User: The target is a DUF3052 domain-containing protein from Rhodococcus, and the sequence may be one domain of it. The binder is a 65-residue minibinder. Here are both starting sequences.
Target: MTDRQRPAPATGNRLGVHSDMLIAEFGYREDVDHELRGDIRELGGTTVTGDDLDGLADAALLWWRQPDGDLTDELLDAQTLLGPDGYVWLLTPKTGHDGFVDPSVIAEAAETAGMTLTATLDRPDWLGVRLSPPRHRA
Starting binder: SFRYRLQRYIISLIRRMLEEGRKKGKYREVAIEFIELKRELLDYFFDEEFFREIRRLYREFRRRR

A model of the two together, with the target as the first chain:
């Protein structure tokens, strides 16, 4: 077998998941990317339902579909539970899937919510973008 | 303790901010203000119970929208 068979790193690594990372999850339904969720678990991340979380999380994972409401408001609500250096991974369906979200909608909502795109993740059915809150001056 | 009294005072201020925002229907503006305040408080208050309490206040506010 040729060494060309080196698979891409597990997708959870691209999310920045580490042991004991607490991730608040929003918008979970049966259509989510279950392989991605499995990768998170294998890396030691823990997902909890965001609406059930009474504290802060290291990151949020937001599955959002047109028409799940107002994306800007969902990004703001997710930000309220982030701890230090926390970020949001926004997962939206790709072209050809129900609930497809035009990238311009993502960009506009992120700008209005005061967040910056800092990474992307390409999944078979989902586009992932990492949105980070504004940095405070030192 | 002074630290505990300050924390309770800040919690009372946050409660009032949330209530005033709810009365005025200014949900987005309140969310932004809460996010900014929380971020500042993270520099000075690392007590998990404090952040749990203010998050619970925000969650109650959000549910009543």
């Amino acid at each position: 077998m040729t060494d060309r068979q080196r698979p891409a790193p597990a997708t959870g690594n691209r999310l920045g998941v580490h042991s004991d990372m607490l991730i608040a999850e929003f918008g979970y339904r049966e259509d989510v990317d279950h392989e991605l969720r499995g990768d998170i678990r294998e890396l030691g991340g823990t997902t909890v339902t965001g609406d059930d979380l009474d504290g802060l999380a290291d990151a949020a994972l937001l599955w959002w579909r047109q028409p799940d409401g107002d994306l800007t408001d969902e990004l703001l609500d997710a930000q309220t539970l982030l701890g230090p250096d926390g970020y949001v991974w926004l997962l939206t369906p790709k072209t050809g899937h129900d609930g497809f979200v035009d990238p311009s909608v993502i960009a506009e909502a992120a700008e209005t919510a005061g967040m910056t795109l800092t990474a992307t993740l390409d999944r078979p059915d989902w586009l992932g973008v990492r949105l980070s809150p504004p940095r405070h001056r030192a | 303790s002074f630290r505990y009294r300050l924390q309770r005072y800040i919690i009372s201020l946050i409660r009032r901010m949330l209530e005033e925002g709810r009365k005025k229907g200014k949900y987005r503006e309140v969310a932004i203000e809460f996010i900014e305040l929380k971020r500042e408080l993270l520099d000075y208050f690392f007590d998990e119970e404090f952040f749990r309490e203010i998050r619970r206040l925000y969650r109650e506010f959000r549910r009543r929208r």
Where on the target does the binder sit?

Reply: On a patch built around one target helix, from T72 to L81, with loops on either side: D70, L53 to L56, L82 to P84, and P133 to H136. The patch mixes acids (D54, D70, D73, D77) with greasy residues (L56, L76, L81) and prolines. The binder covers it with its second and third helices. In helix 2, R28 forms salt bridges with the target's D70 and D73, while I32, F34 and I35 lie along L76, Q79 and T80. In helix 3, R59 and R62 pair with D54 and D77. Structures and outcomes here are all computed: each effect is a model's estimate of the interface, and no experiment has confirmed any of it.

User: The first step is I35V, in the middle of binder helix 2. I35 rests against the target's L76, Q79 and T80. Does V35 give the binder better predicted affinity than the starting design has?

Reply: Yes, better predicted affinity, so I35V is carried forward. V35 still touches L76 and Q79 but no longer reaches T80. The smaller side chain may simply fit this spot more easily, though several neighbouring contacts shift too.

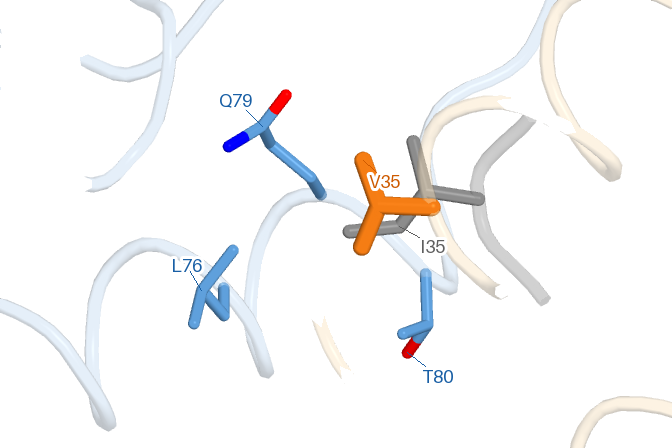
Close-up of I35V, with the old side chain in gray, the new one in orange and the target's L76, Q79 and T80 in blue. In every panel, a dashed line is a polar contact in that particular model; the text goes by what most predictions agree on, which may be fewer bonds.

User: Next comes K38R/D43N, further along helix 2. K38 hydrogen-bonds to the backbone of the target's Q79 and L82 and rests on T80. D43 only grazes R137. Are the changes helpful or harmful to the modelled complex?

Reply: Helpful, by a plain margin in the prediction, and both changes join the current lead. R38 adds a hydrogen bond to the backbone of T80 and a contact with L81; N43 now hydrogen-bonds to H136. Arginine can form more hydrogen bonds than lysine, which may contribute, but the two changes aren't separated here.

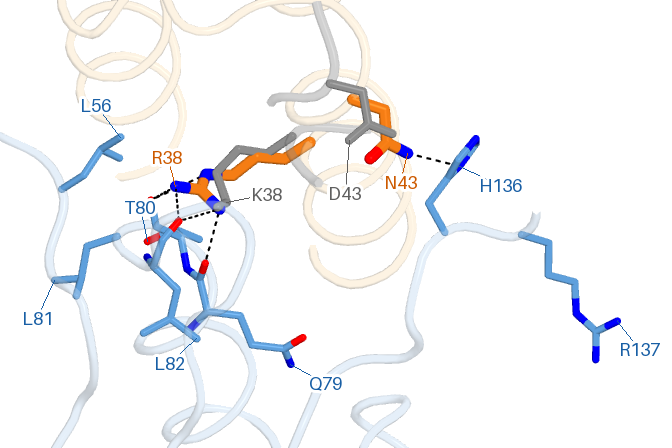
Close-up of K38R and D43N, with the target's L56, Q79, T80, L81, L82, H136 and R137 drawn.

User: Back to position 35, with V35N. V35 touches L76 and Q79 through a purely greasy side chain. Tell me plainly whether asparagine helps or harms the predicted binding.

Reply: Neither, really; the prediction is about even, and the current lead keeps V35. N35 still touches Q79 and gains a hydrogen bond to the backbone of L76. That bond probably makes up for the lost greasy contact.

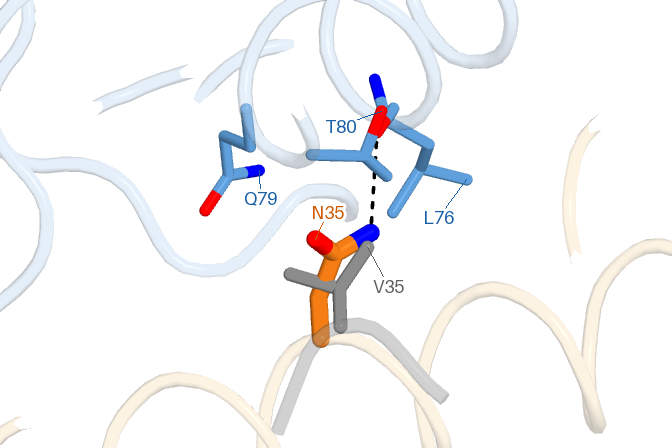
Close-up of V35N, with the target's L76, Q79 and T80 drawn.

User: What about L13A/L18F in helix 1? Neither leucine has a steady contact with the target. Are the changes tolerated without loss of predicted affinity?

Reply: Yes, tolerated, with predicted affinity about unchanged, so the current lead stands. A13 and F18 don't touch the target either. Being away from the interface probably explains the small effect.

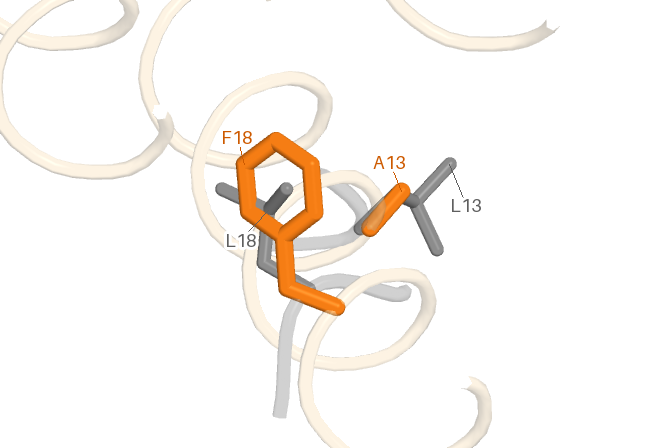
Close-up of L13A and L18F, where no target residue is close enough to be drawn.

User: Position 35 again, now V35P. The valine still sits against L76 and Q79, within helix 2. If this variant were built, would it be expected to beat the current lead?

Reply: Probably not; it is predicted to fall far short, and V35 stays. The model no longer places the binder with confidence, so there are no new contacts to read. Proline disrupts helices, and that is the likely reason, since this is the only change.

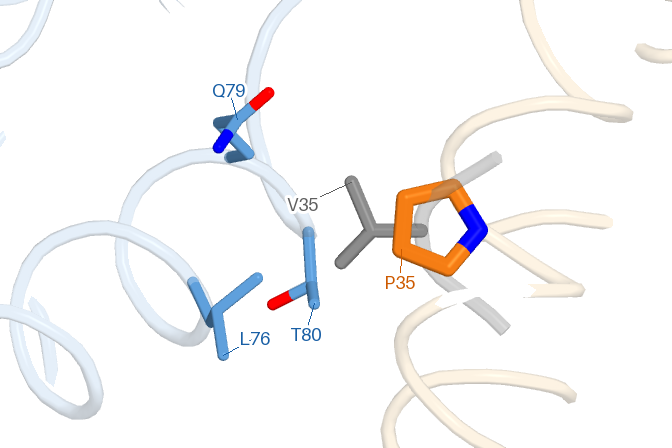
Close-up of V35P, laid onto the earlier design's pose, with the target's L76, Q79 and T80 drawn.

User: Now a four-part step: I32W/F34I/L42F/R62Q. I32 rests on L76, F34 on T80 and L42 on P84. R62 lies against D73 and forms salt bridges with D73 and D77. Does the set give better predicted affinity than the current lead has?

Reply: No, much poorer predicted affinity, and none of the four is kept. W32 and F42 actually touch more of the target: W32 adds A113 and G114, and F42 adds L56 and G83. But I34 hardly meets T80, and Q62 keeps only a hydrogen bond to D77. Losing a positive charge beside two acids may matter, though the four effects can't be separated.

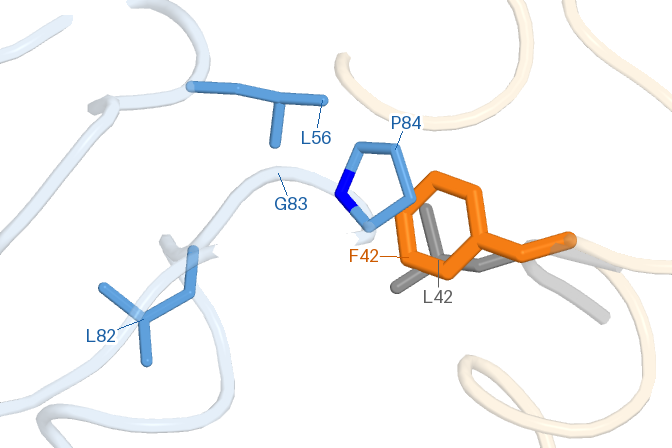
Close-up of L42F, with the target's L56, L82, G83 and P84 drawn.

User: In helix 3, the next step is R55N/R59L. R55 hydrogen-bonds to T80 and to the backbone of L53, and rests on T80 and L81. R59 hydrogen-bonds to the backbone of D51. Helpful or harmful to the modelled complex?

Reply: Harmful, plainly so in the prediction, and both arginines stay. N55 keeps just the hydrogen bond to T80, and L59 has no steady target contact. Asparagine is much shorter than arginine, which probably costs reach at 55, but the pair's shares of the loss are unknown.

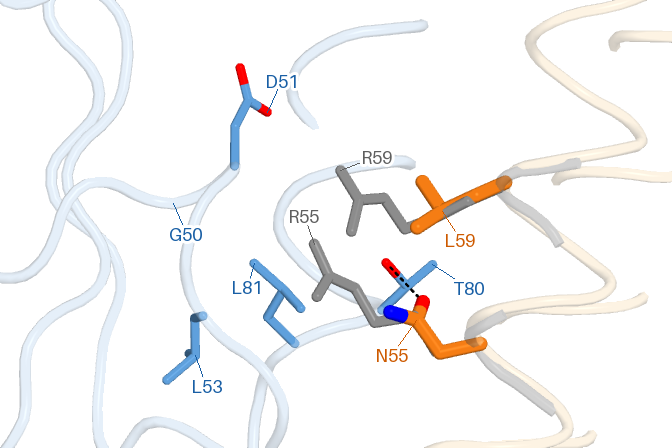
Close-up of R55N and R59L, with the target's G50, D51, L53, T80 and L81 drawn.

User: Then A31V/I32T/F34R/R59S. A31 only brushes L76, I32 rests on L76, F34 sits against T80, and R59 hydrogen-bonds to the backbone of D51. Tell me plainly whether the set helps or harms the predicted binding.

Reply: It harms it, and by a lot in the prediction, so the current lead is unchanged. The modelled placement is too uncertain to give any new contacts. Two greasy residues facing the target become polar or charged, a plausible cause, but the step can't say which change does the damage.

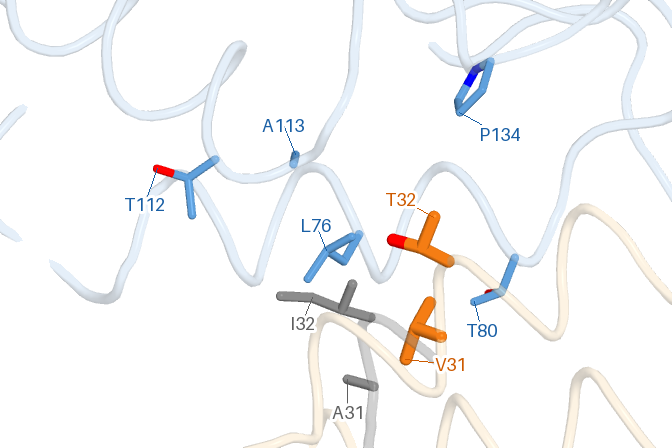
Close-up of I32T and A31V, with the target's L76, T80, T112, A113 and P134 drawn.

User: Another set of four: R28Y/R38F/R52H/R62V. R28 forms salt bridges with D70 and D73 and touches T72. R38 hydrogen-bonds to the backbone of Q79, T80 and L82. R52 rests on D54, and R62 pairs with D73 and D77. Is this tolerated without loss of predicted affinity?

Reply: No, a large loss is predicted, and all four arginines remain. Again the binder has no reliable modelled position. The set strips positive charge from a surface rich in acids, which probably hurts, though no single position can be blamed.

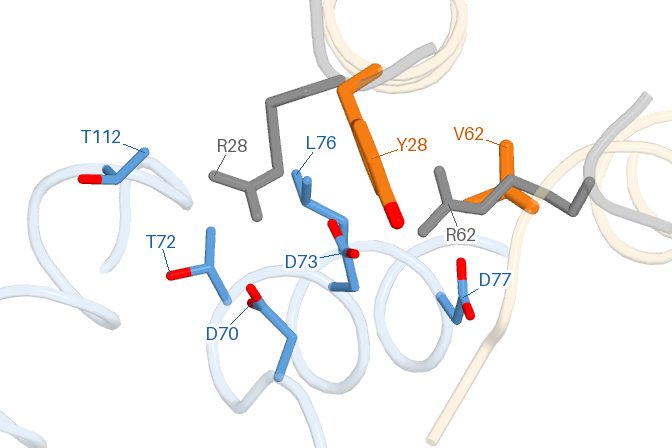
Close-up of R28Y and R62V, laid onto the earlier design's pose, with the target's D70, T72, D73, L76, D77 and T112 drawn.

User: Next is R55F/R62K. R55 has its hydrogen bonds to T80 and the L53 backbone and its contacts with T80 and L81; R62 has its salt bridges with D73 and D77. If built, would this variant be expected to beat the current lead?

Reply: Probably not; the two are predicted to be about even, so neither change is adopted. F55 loses the hydrogen bonds but still covers T80 and L81, while K62 keeps the salt bridge with D77. Those retained contacts may be why so little changes.

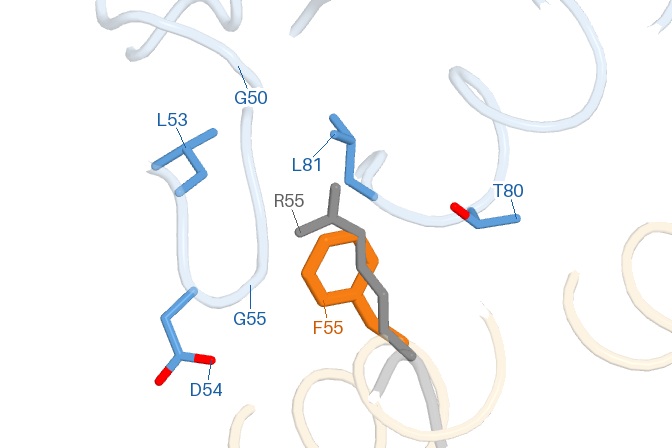
Close-up of R55F, with the target's G50, L53, D54, G55, T80 and L81 drawn.

User: Now V35Q/N43H. V35 touches L76 and Q79; N43 hydrogen-bonds to H136 and rests against it. Does the pair give better predicted affinity than the current lead has?

Reply: No, far poorer predicted affinity, and V35 and N43 stay. Q35 hydrogen-bonds to the backbone of L76 and still touches that residue, but H43 has no steady target contact. The lost contact with H136 may contribute; the contacts alone don't explain so large a drop.

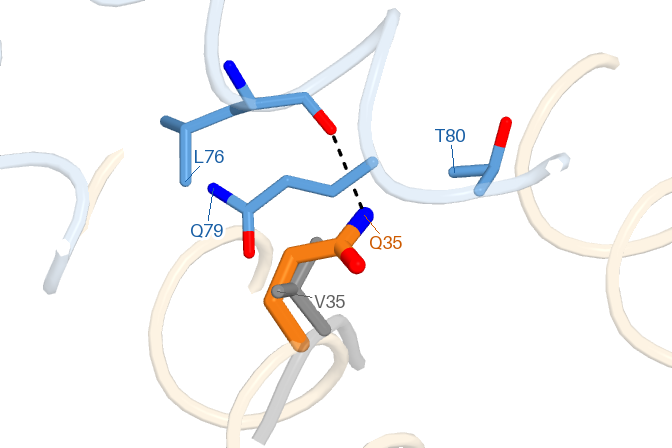
Close-up of V35Q, with the target's L76, Q79 and T80 drawn.

User: The next step is R28A/L42Q. R28 holds D70 and D73 through salt bridges and touches T72, while L42 rests on P84. Helpful or harmful to the modelled complex?

Reply: Harmful, with a large predicted loss, so neither is kept. A28 reaches nothing steadily, and Q42 trades its contact with P84 for a hydrogen bond to the backbone of L82. Losing the charge pairing with two acids is a likely part of the cost, but L42Q may share it.

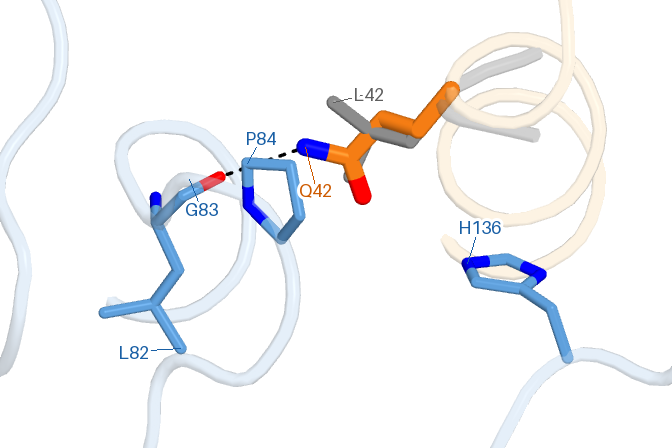
Close-up of L42Q, with the target's L82, G83, P84 and H136 drawn.

User: The same two positions change again in R28N/L42K, from the same starting contacts: R28 with D70, D73 and T72, L42 with P84. Does this help or harm the predicted binding?

Reply: It harms it, again by a large predicted margin, and the current lead holds. N28 has no steady contact, and K42 moves to G83. R59 and R62 gain salt bridges with D77 and E74, yet these don't rescue the prediction. Asparagine is uncharged, so the loss at 28 is again a reasonable suspect, not an isolated cause.

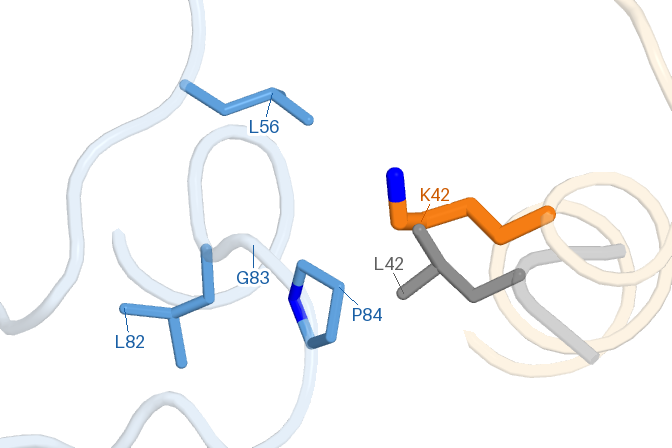
Close-up of L42K, with the target's L56, L82, G83 and P84 drawn.

User: Then R22K/R52K/R59M/R62K. R22 touches nothing on the target, R52 rests on D54, R59 hydrogen-bonds to the backbone of D51, and R62 pairs with D73 and D77. Is the set tolerated without loss of predicted affinity?

Reply: Yes, tolerated, with predicted affinity about unchanged, so the current lead stays as it is. K52 gains a salt bridge with D54 and touches G55. M59 loses its contact, K62 only skims D73 and D77, and K22 remains clear of the target. The gain at 52 may offset losses elsewhere.

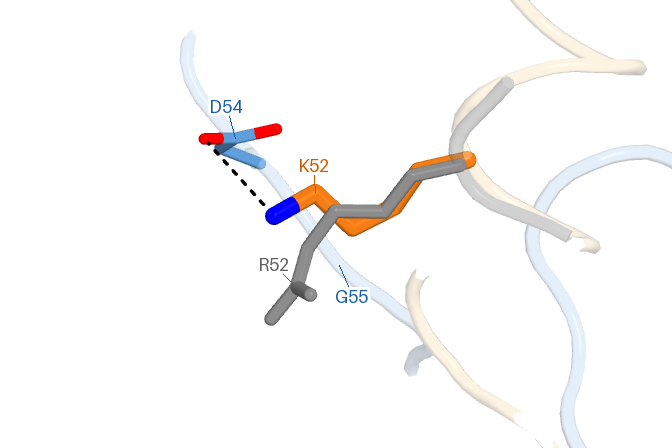
Close-up of R52K, with the target's D54 and G55 drawn.

User: Now I11V/R39N/R52K/R62K. I11 has no steady contact. R39 hydrogen-bonds to Q79 and rests on P133 and P134. R52 touches D54, and R62 pairs with D73 and D77. If built, would this be expected to beat the current lead?

Reply: Most likely, yes; the prediction is plainly better, and all four changes are carried forward. N39 keeps the hydrogen bond to Q79 but leaves the prolines. K52 gains a salt bridge with D54 and a hydrogen bond to its backbone, K62 holds D77, and V11 touches nothing. The stronger hold on D54 may help, but credit belongs to the set.

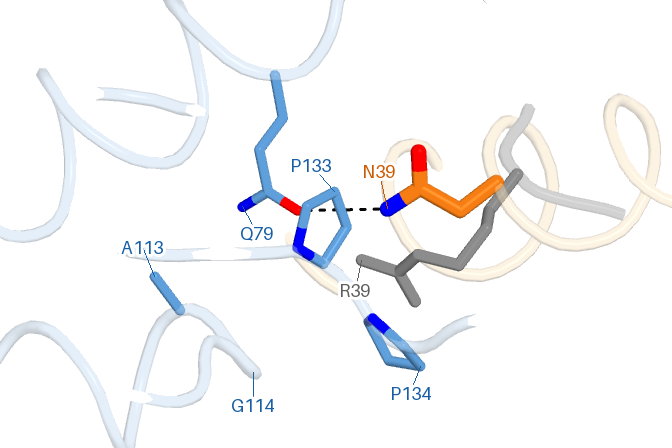
Close-up of R39N, with the target's Q79, A113, G114, P133 and P134 drawn.

User: From that lead, consider I32T/V35N/K52S/R55W. I32 rests on L76, and V35 on L76 and Q79. K52 has its salt bridge and backbone hydrogen bond with D54. R55 hydrogen-bonds to T80 and the backbone of G50 and L53, and covers T80 and L81. Does the set give better predicted affinity?

Reply: No, far poorer predicted affinity, and none is kept. T32 and S52 make only slight contact. N35 hydrogen-bonds to the L76 backbone, and W55 still covers T80 and L81 but keeps only the L53 hydrogen bond. Losing the charge at 52 and the greasy contact at 32 may both matter; the step can't apportion the loss.

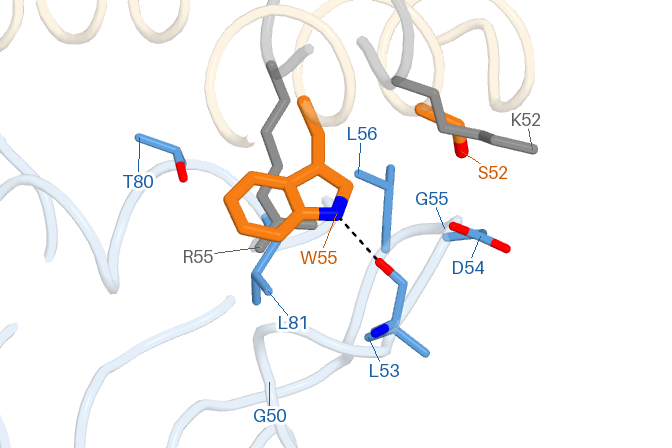
Close-up of R55W and K52S, with the target's G50, L53, D54, G55, L56, T80 and L81 drawn.

User: So which design finishes as the best?

Reply: The one carrying I11V, I35V, K38R, R39N, D43N, R52K and R62K. It is predicted to bind far better than the starting design, with a confidently modelled interface.
Final binder: SFRYRLQRYIVSLIRRMLEEGRKKGKYREVAIEFVELRNELLNYFFDEEFFKEIRRLYREFKRRR

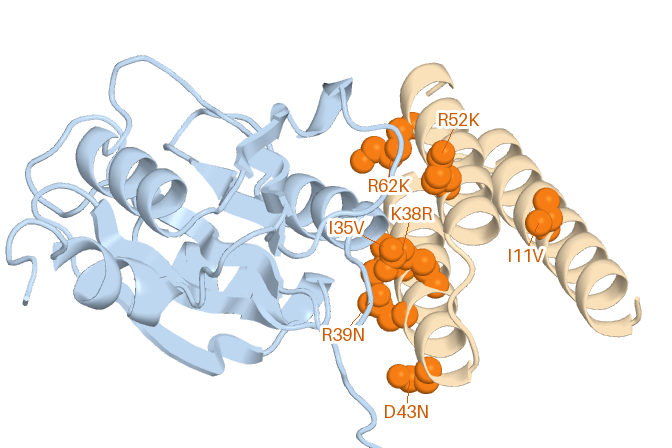
The whole final complex, with the target in pale blue, the binder in pale orange and the side chains that differ from the start as orange spheres.

User: What does this target want from a binder?

Reply: The predictions favor positive charge facing its acids. Arginine at 28 pairs with D70 and D73, and every step that replaces it falls far behind, though always alongside other changes. Lysine serves at 52, against D54, and at 62, against D77; uncharged replacements there appear only in losing sets.

Between those charges, they favor greasy side chains: I32 on L76, F34 on T80 and L42 on P84. Every set that alters them does much worse, but none isolates a position. At 35, a compact valine is favored over isoleucine; asparagine alone is about even, and proline alone is very damaging.

At 38, arginine suits the exposed backbone of Q79, T80 and L82, though its gain came together with D43N. At 55, a side chain long or broad enough to cover T80 and L81 seems useful: arginine is the safe choice, phenylalanine came out even beside R62K, and tryptophan appears only in a losing set. R59 looks less critical, since one set without its contact stays level.

What to avoid, then, is proline within helix 2, removing charge opposite the acids, and putting polar groups where I32 and F34 meet the target.